Target, a DUF1659 domain-containing protein from Selenomonas: MRVNQTTNLRIACVTGYDYDKEVCRNINLKVNPDASDEDLLFAANTIAGLQAFPVHSIDRYDNCDLTE

Starting binder, a nanobody (VHH): QVQLVESGGGLVQPGGSLRLSCVASGFTDSPYLAHYMGWFRQAPGKEREGLSRILEYFDARTSYSDSVKGRFTISRDNAKNTVYLQMNSLKPEDTAVYYCARSTRARLVPEYWNYWGQGTQVTVSS

Computed backbone of the complex, before any changes:
């Protein structure tokens, strides 16, 4: 049984390049675990439009504990 | 339906110049996501080689391989969805099929590039 669910939305913003590789700074948000991928993408794109850097990636991280 | 269409290839003498064009169409990605347009080439019997890439929108951040740095210039016209490769001081070893490509990653590693044009032949010969 999964318990203690947490969900994080990570938006990786390109702040520069080391040689030809992206250097990113992340915006991390602890979000409602019940939020859909569609809603998280909408929110992430809204946030992307409110800041100046290109967005490299948008990621969802779900974490939980396992118990019997 | 997404497309990348190259043009501007042909036959040129050593020391000459060519300008390649790549028109992108059908892409509906978020304007806030980092996307790159790039140029690659493949000579007969050789692996596909990354030449240059440019960040779409935002500041026009560019990169060049050592083999073309100083001779080739990448540029863009966002209003026309077009990316260019100005090739100067052409040498016989620049003979290849030139490909336009698009990626969400900046590094010129062919495996990271998701969309490809059909290619345009460039031949540098006397």
């Amino acid at each position: 049984m999964r318990v203690n669910q947490t969900t994080n939305l990570r938006i990786a913003c390109v702040t520069g390049y080391d040689y030809d590789k992206e250097v990113c700074r992340n915006i991390n948000l602890k979000v409602n675990p019940d939020a859909s991928d569609e809603d998280l993408l909408f929110a992430a794109n809204t946030i992307a439009g409110l800041q100046a850097f290109p967005v490299h990636s948008i990621d969802r991280y779900d974490n939980c504990d396992l118990t019997e | 339906q997404v497309q990348l269409v190259e043009s501007g290839g042909g036959l040129v003498q050593p020391g000459g110049s060519l300008r390649l064009s790549c028109v992108a169409s059908g892409f509906t990605d978020s304007p806030y996501l980092a996307h790159y347009m790039g140029w690659f080439r493949q000579a007969p019997g050789k692996e596909r080689e990354g030449l240059s890439r440019i960040l779409e929108y935002f500041d026009a951040r560019t990169s060049y391989s050592d083999s073309v740095k100083g001779r080739f210039t990448i540029s863009r016209d966002n209003a026309k969805n077009t990316v260019y490769l100005q090739m100067n001081s052409l040498k016989p070893e620049d003979t290849a099929v030139y490909y336009c490509a698009r990626s969400t990653r900046a590094r010129l590693v062919p495996e990271y590039w998701n969309y490809w044009g059909q290619g345009t032949q460039v031949t540098v010969s006397s």

The target site includes a helix bearing N45, A48 and G49, a loop and strand running from A52 to I58, and a stretch from V14 to E22 that presents aromatic Y17 and acidic D20 and E22. Numbering is sequential along each chain and follows no antibody scheme.

All structures and outcomes here are computed predictions, untested by experiment. Each mutant is built on and compared with the current lead, initially the starting binder.

## Mutant 1

Binder L55 in CDR2 grazes target Y17 and P54. Binder A106 in CDR3 rests against target Y17 and E22, hydrogen bonding to E22 through its backbone. What do L55->K and A106->N do?

Prediction: The modelled interface deteriorates sharply, and no reliable pose emerges. The added charge or the larger side chain at 106 may fit poorly, but their effects cannot be separated.

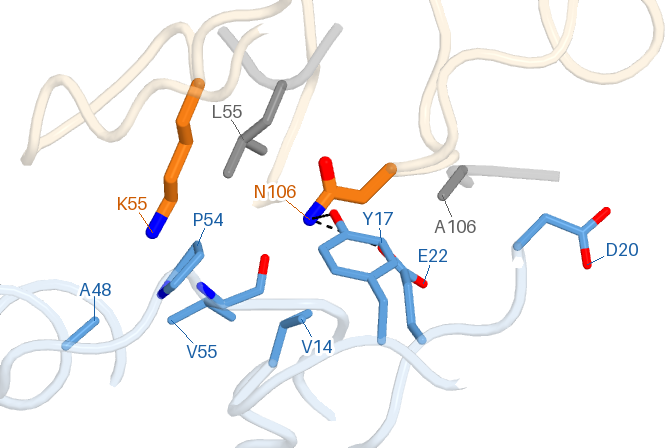
L55->K and A106->N, with old side chains gray, new ones orange, and target residues including Y17, E22 and P54 blue. Here and below, any dashes link polar atoms that lie close in one sampled model; a bond that most other predictions lack is treated as absent in the text.

## Mutant 2

Binder Y32 in CDR1 lies against target A48 and G49 and shares a backbone hydrogen bond with target V55. Binder R107 forms a salt bridge with target D20. What follows from Y32->R and R107->N?

Prediction: The pair is expected to hurt, leaving the binder's placement uncertain. Losing either the ring or the charge pairing could be responsible.

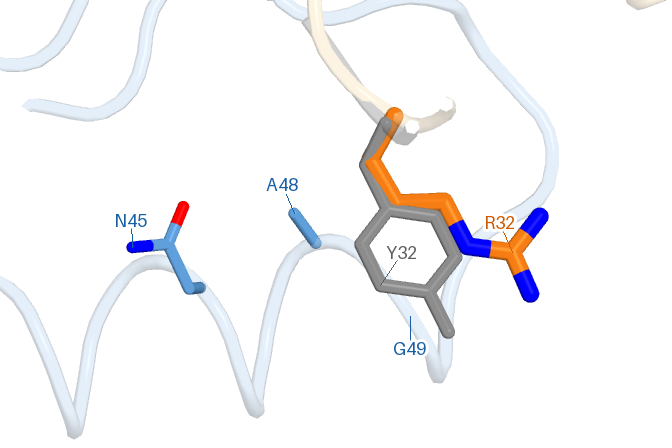
Y32->R with target N45, A48 and G49.

## Mutant 3

What if the same binder residues, facing the target helix and D20, undergo Y32->I and R107->H?

Prediction: This is expected to be a much weaker binder, with no dependable pose. Branched isoleucine may substitute poorly for a flat ring, and mostly neutral histidine is unlikely to keep a salt bridge.

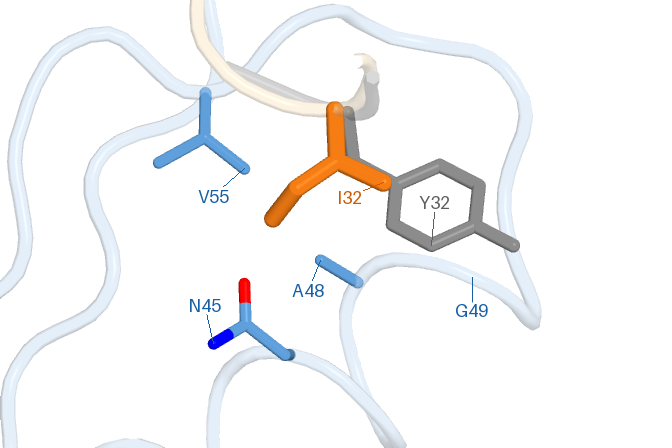
Y32->I with target N45, A48, G49 and V55.

## Mutant 4

How does the binder fare with Y32->G alone, at the position covering target A48 and G49?

Prediction: The modelled interface deteriorates greatly, and the pose is unresolved. Glycine can still form backbone hydrogen bonds, so the likely costs are lost packing against the helix and a floppier loop.

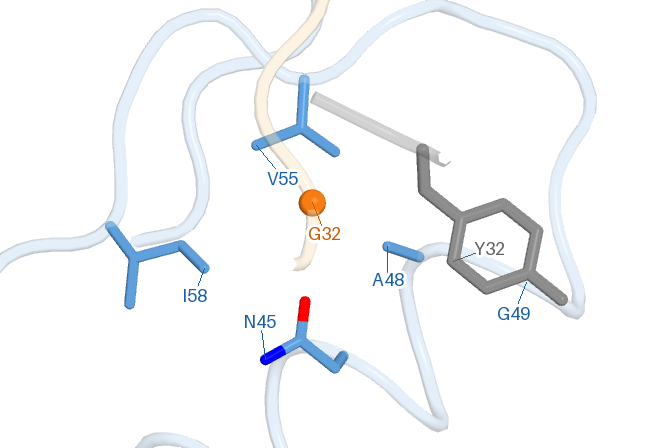
Y32->G laid onto the current lead's pose, with target N45, A48, G49, V55 and I58.

## Mutant 5

Binder L55 only brushes target Y17 and P54. What does L55->F do by itself?

Prediction: It is expected to hurt badly, and no reliable pose is found. Such light contacts do not explain the loss, though leucine's particular shape may support the binder's own loop.

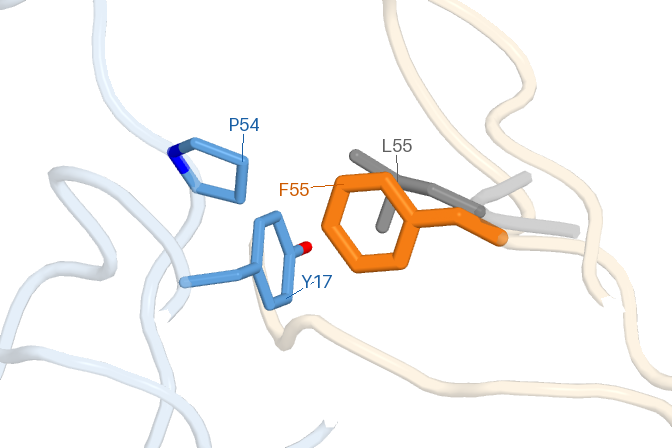
L55->F with target Y17 and P54.

## Mutant 6

Binder A34 pairs its backbone with that of target V55, while binder L55 skims target Y17 and P54. What comes of A34->I with L55->Y?

Prediction: A weaker binder is expected, its placement unclear. Both changes add bulk, and either might disturb the loops.

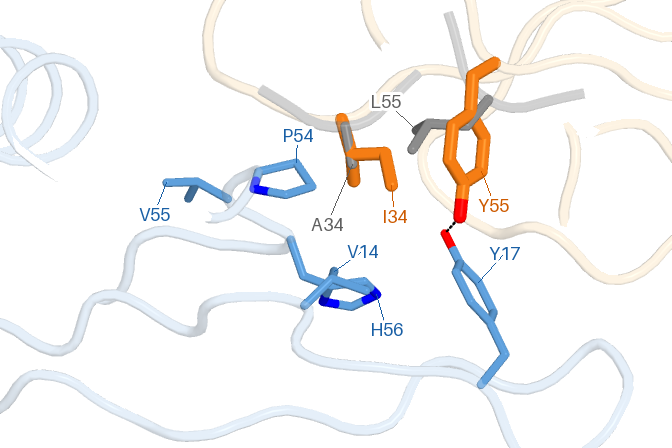
A34->I and L55->Y with target V14, Y17, P54, V55 and H56.

## Mutant 7

Binder L33 in CDR1 leans on target V55. What is the effect of L33->Y?

Prediction: The modelled interface improves, and this mutant becomes the current lead. Y33 packs against target N45, V55 and I58 and hydrogen bonds to N45, while binder F58 gains contact with target F53. Tyrosine probably suits this spot because it offers a broad ring for the nonpolar residues and a polar tip for the helix.

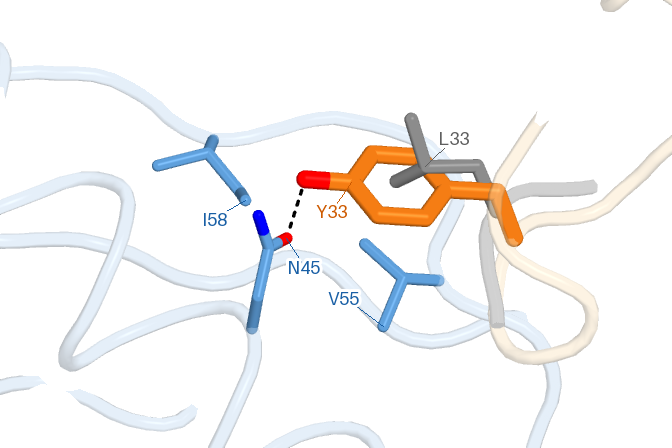
L33->Y with target N45, V55 and I58.

## Mutant 8

Binder R53 in CDR2 lightly touches target Y17 and D20. How does R53->F compare?

Prediction: The change is expected to hurt. The new ring sits against target D20, and binder Y36 and R61 gain hydrogen bonds to target E22 and the Y19 backbone, respectively. However, binder L55 loses packing with target P54, and binder A106 loses its bond to E22. Arginine's charge may suit this acidic region better.

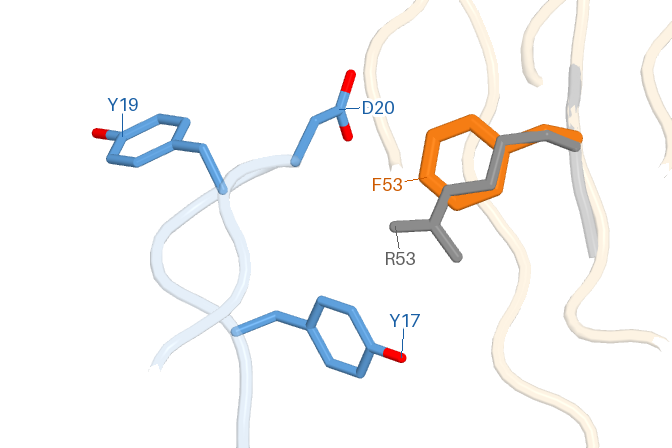
R53->F with target Y17, Y19 and D20.

## Mutant 9

Binder Y32 covers target A48 and G49, and binder R53 borders target Y17 and D20. What about Y32->F with R53->D?

Prediction: The modelled interface deteriorates severely, with no settled pose. Aspartate may repel target D20, although the missing tyrosine hydroxyl could also matter.

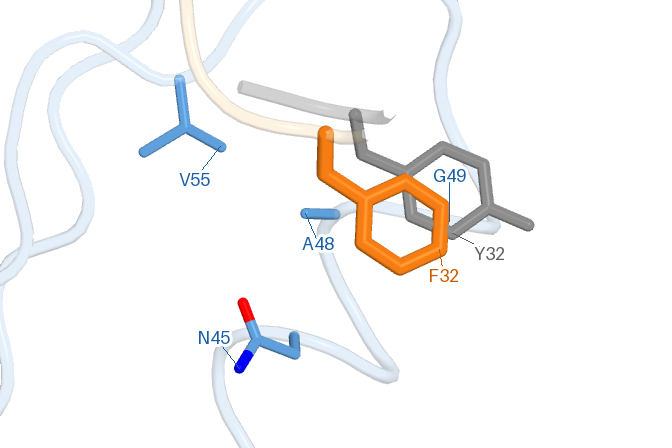
Y32->F with target N45, A48, G49 and V55.

## Mutant 10

Binder F58 rests on target F53 and P54, while binder R53 grazes target Y17 and D20. Where do R53->Y and F58->S lead?

Prediction: The mutant is expected to be a far weaker binder and cannot be placed reliably. It gives up both a positive charge and a nonpolar contact surface, and either loss could contribute.

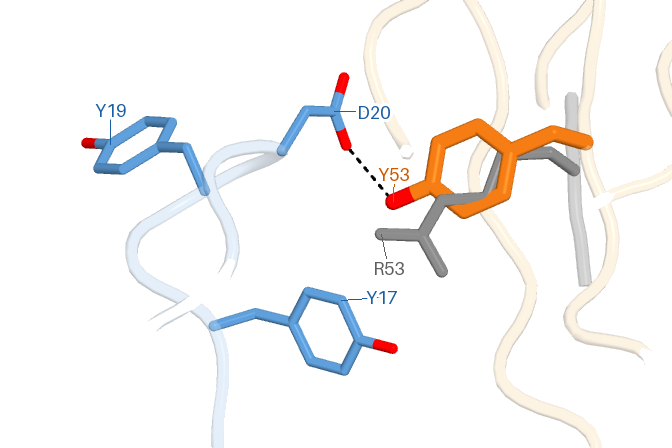
R53->Y with target Y17, Y19 and D20.

## Mutant 11

In the binder's CDR3, T104 just reaches target E22 and H56, and L108 brushes target D20. What do T104->R and L108->I bring?

Prediction: Together they are expected to help, and both join Y33 in the current lead. R104 hydrogen bonds to the target H56 backbone, while I108 still only brushes D20. Binder R107 gains a backbone bond with D20, though binder L55 and F58 lose packing with target P54 and F53, respectively. Arginine's longer reach is a plausible reason, but neither change is tested alone.

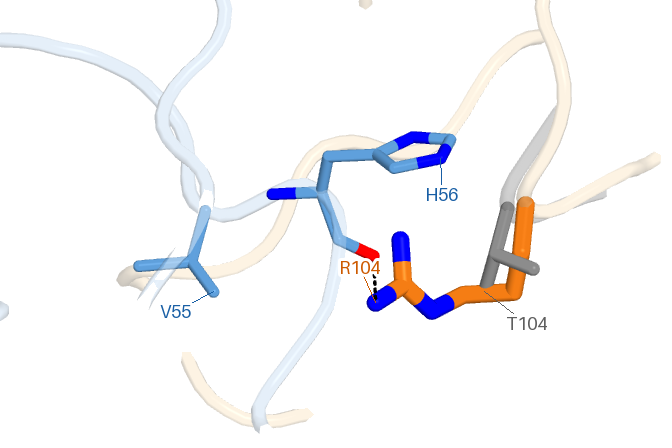
T104->R with target V55 and H56.

## Mutant 12

Binder R53 now lies against target Y17. What happens with R53->E?

Prediction: The modelled interface deteriorates. Glutamate loses the Y17 packing and only skims target D20, although binder Y36 gains packing and a hydrogen bond with target E22. As with phenylalanine, removing a positive charge beside D20 is a likely cost.

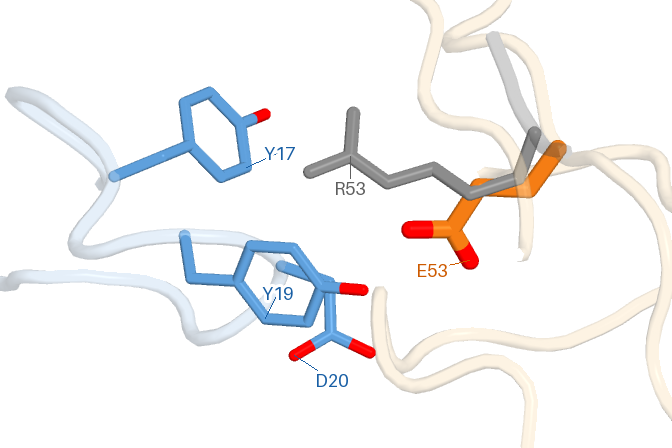
R53->E with target Y17, Y19 and D20.

## Mutant 13

Binder F58 sits on target P54, and binder R105 makes glancing contact with target E22 and H56. How do F58->V and R105->N fare?

Prediction: They are expected to hurt greatly, leaving no trustworthy pose. Aromatic rings stack well on proline, so valine may be a poor substitute, but the lost charge near E22 could matter too.

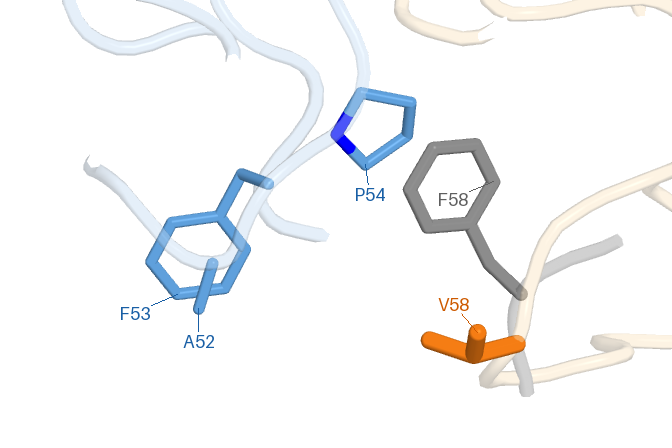
F58->V with target A52, F53 and P54.

## Mutant 14

Binder A34 bonds to the target V55 backbone, and binder A106 nestles against target Y17 and E22. What results from A34->I with A106->Q?

Prediction: A much weaker binder is expected, with an uncertain pose. Both alanines sit where the binder's backbone approaches the target, so larger side chains may hold the surfaces apart.

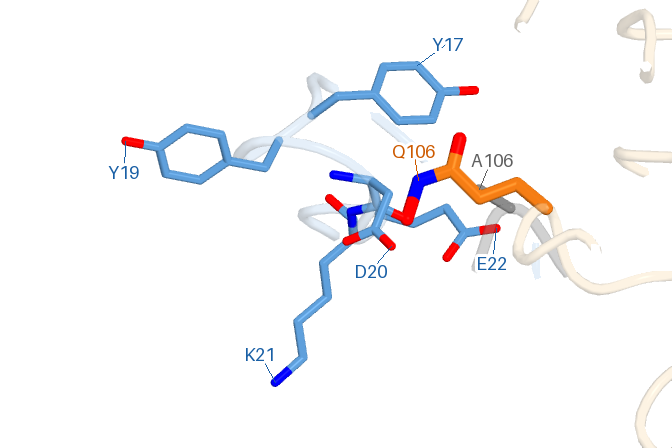
A106->Q with target Y17, Y19, D20, K21 and E22.

## Mutant 15

Binder A106 touches target Y17 and acidic E22. What does A106->R do alone?

Prediction: The modelled interface deteriorates sharply, and no clear pose remains. Despite the nearby negative charge, space seems to be the constraint, consistent with the mutants carrying asparagine or glutamine here.

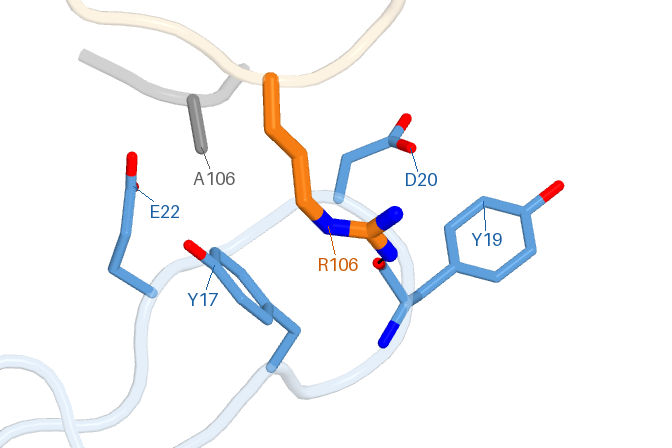
A106->R with target Y17, Y19, D20 and E22.

## Mutant 16

With binder A34 bonded to target V55, and binder L55 grazing target Y17 and P54, what do A34->G and L55->I do?

Prediction: The pair is expected to hurt severely, and the pose is unreliable. Glycine may loosen the backbone pairing, or isoleucine's different branching may unsettle CDR2.

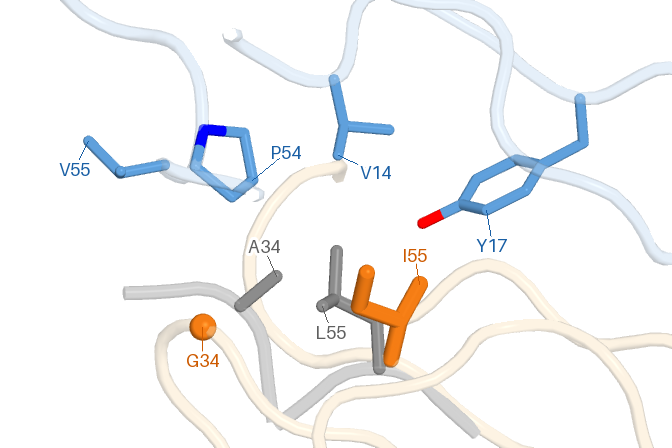
A34->G and L55->I laid onto the current lead's pose, with target V14, Y17, P54 and V55.

## Mutant 17

Binder S30, initially hydrogen bonded to target N45, now has no consistent target contact, and neither does binder E56. What follows from S30->N and E56->L?

Prediction: This is expected to be a stronger binder, and both changes enter the current lead. N30 merely brushes N45, and L56 makes no lasting target contact. Elsewhere, binder R53 bonds to the target D20 backbone, binder S63 packs against D20, and binder F58 regains target F53, while binder R107 loses its backbone bond to D20. The benefit may be indirect, through loop shape or reduced negative charge, and cannot be assigned to either change.

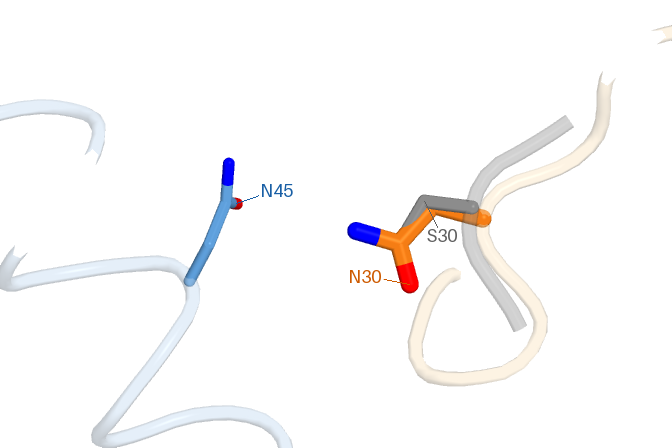
S30->N with target N45.

## Mutant 18

Binder Y36 both packs against and hydrogen bonds to target Y17, and binder A106 rests on target Y17 and E22. How do Y36->M and A106->I perform?

Prediction: The modelled interface deteriorates greatly, with no dependable pose. Methionine lacks tyrosine's ring and hydroxyl, and isoleucine may crowd position 106, so either could disrupt the contacts around Y17.

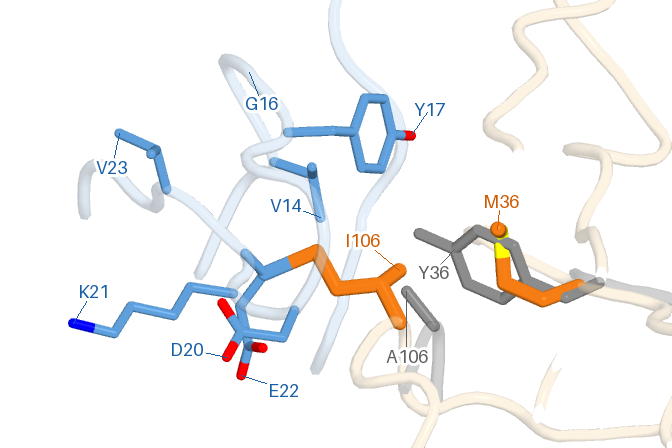
Y36->M and A106->I with target residues including G16, Y17, D20 and E22.

## The resulting design

The best design overall is mutant 17, expected to be a much stronger binder than the start. It carries S30->N, L33->Y, E56->L, T104->R and L108->I, and its interface is modelled with confidence.

Final sequence: QVQLVESGGGLVQPGGSLRLSCVASGFTDNPYYAHYMGWFRQAPGKEREGLSRILLYFDARTSYSDSVKGRFTISRDNAKNTVYLQMNSLKPEDTAVYYCARSRRARIVPEYWNYWGQGTQVTVSS

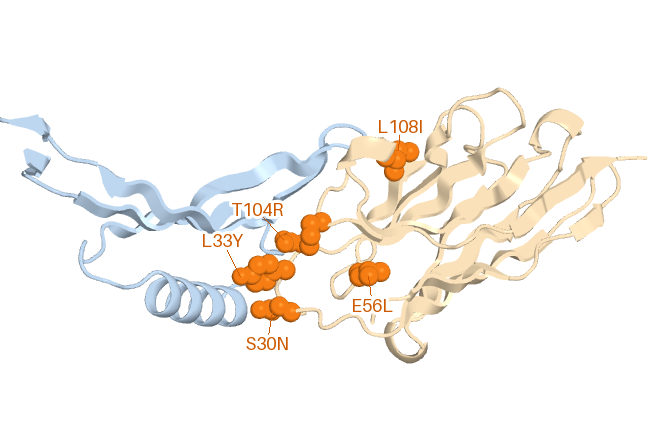
The whole final complex, with the target pale blue, the binder pale orange, and side chains that differ from the start as orange spheres.

## What does this target want from a binder?

At the target's helix and neighbouring strand, the predictions favor two tyrosines in CDR1: Y32 over target A48 and G49, and Y33 against target N45, V55 and I58. Binder Y32 and A34 hold the V55 backbone through their own backbones. Nearby, aromatic binder F58 covers target F53 and P54, and long binder R104 reaches the backbone of target V55 and H56, though both positions were varied only alongside others.

Around target Y17, the predictions favor packing from binder Y36, R53, R61 and a small A106. Target D20 is met by binder R53, S63, R107 and the backbone of I108, and arginine at 53 fares better than either a ring or an acid.

The clearest things to avoid in the binder are stripping the side chain from 32, removing the positive charge at 53, putting a ring at 55 and adding bulk at 106. Keeping A34 and Y36 also looks prudent, on the evidence of paired changes. Near the target's acidic residues, the predictions favor positive charge only where the side chain appears to have room.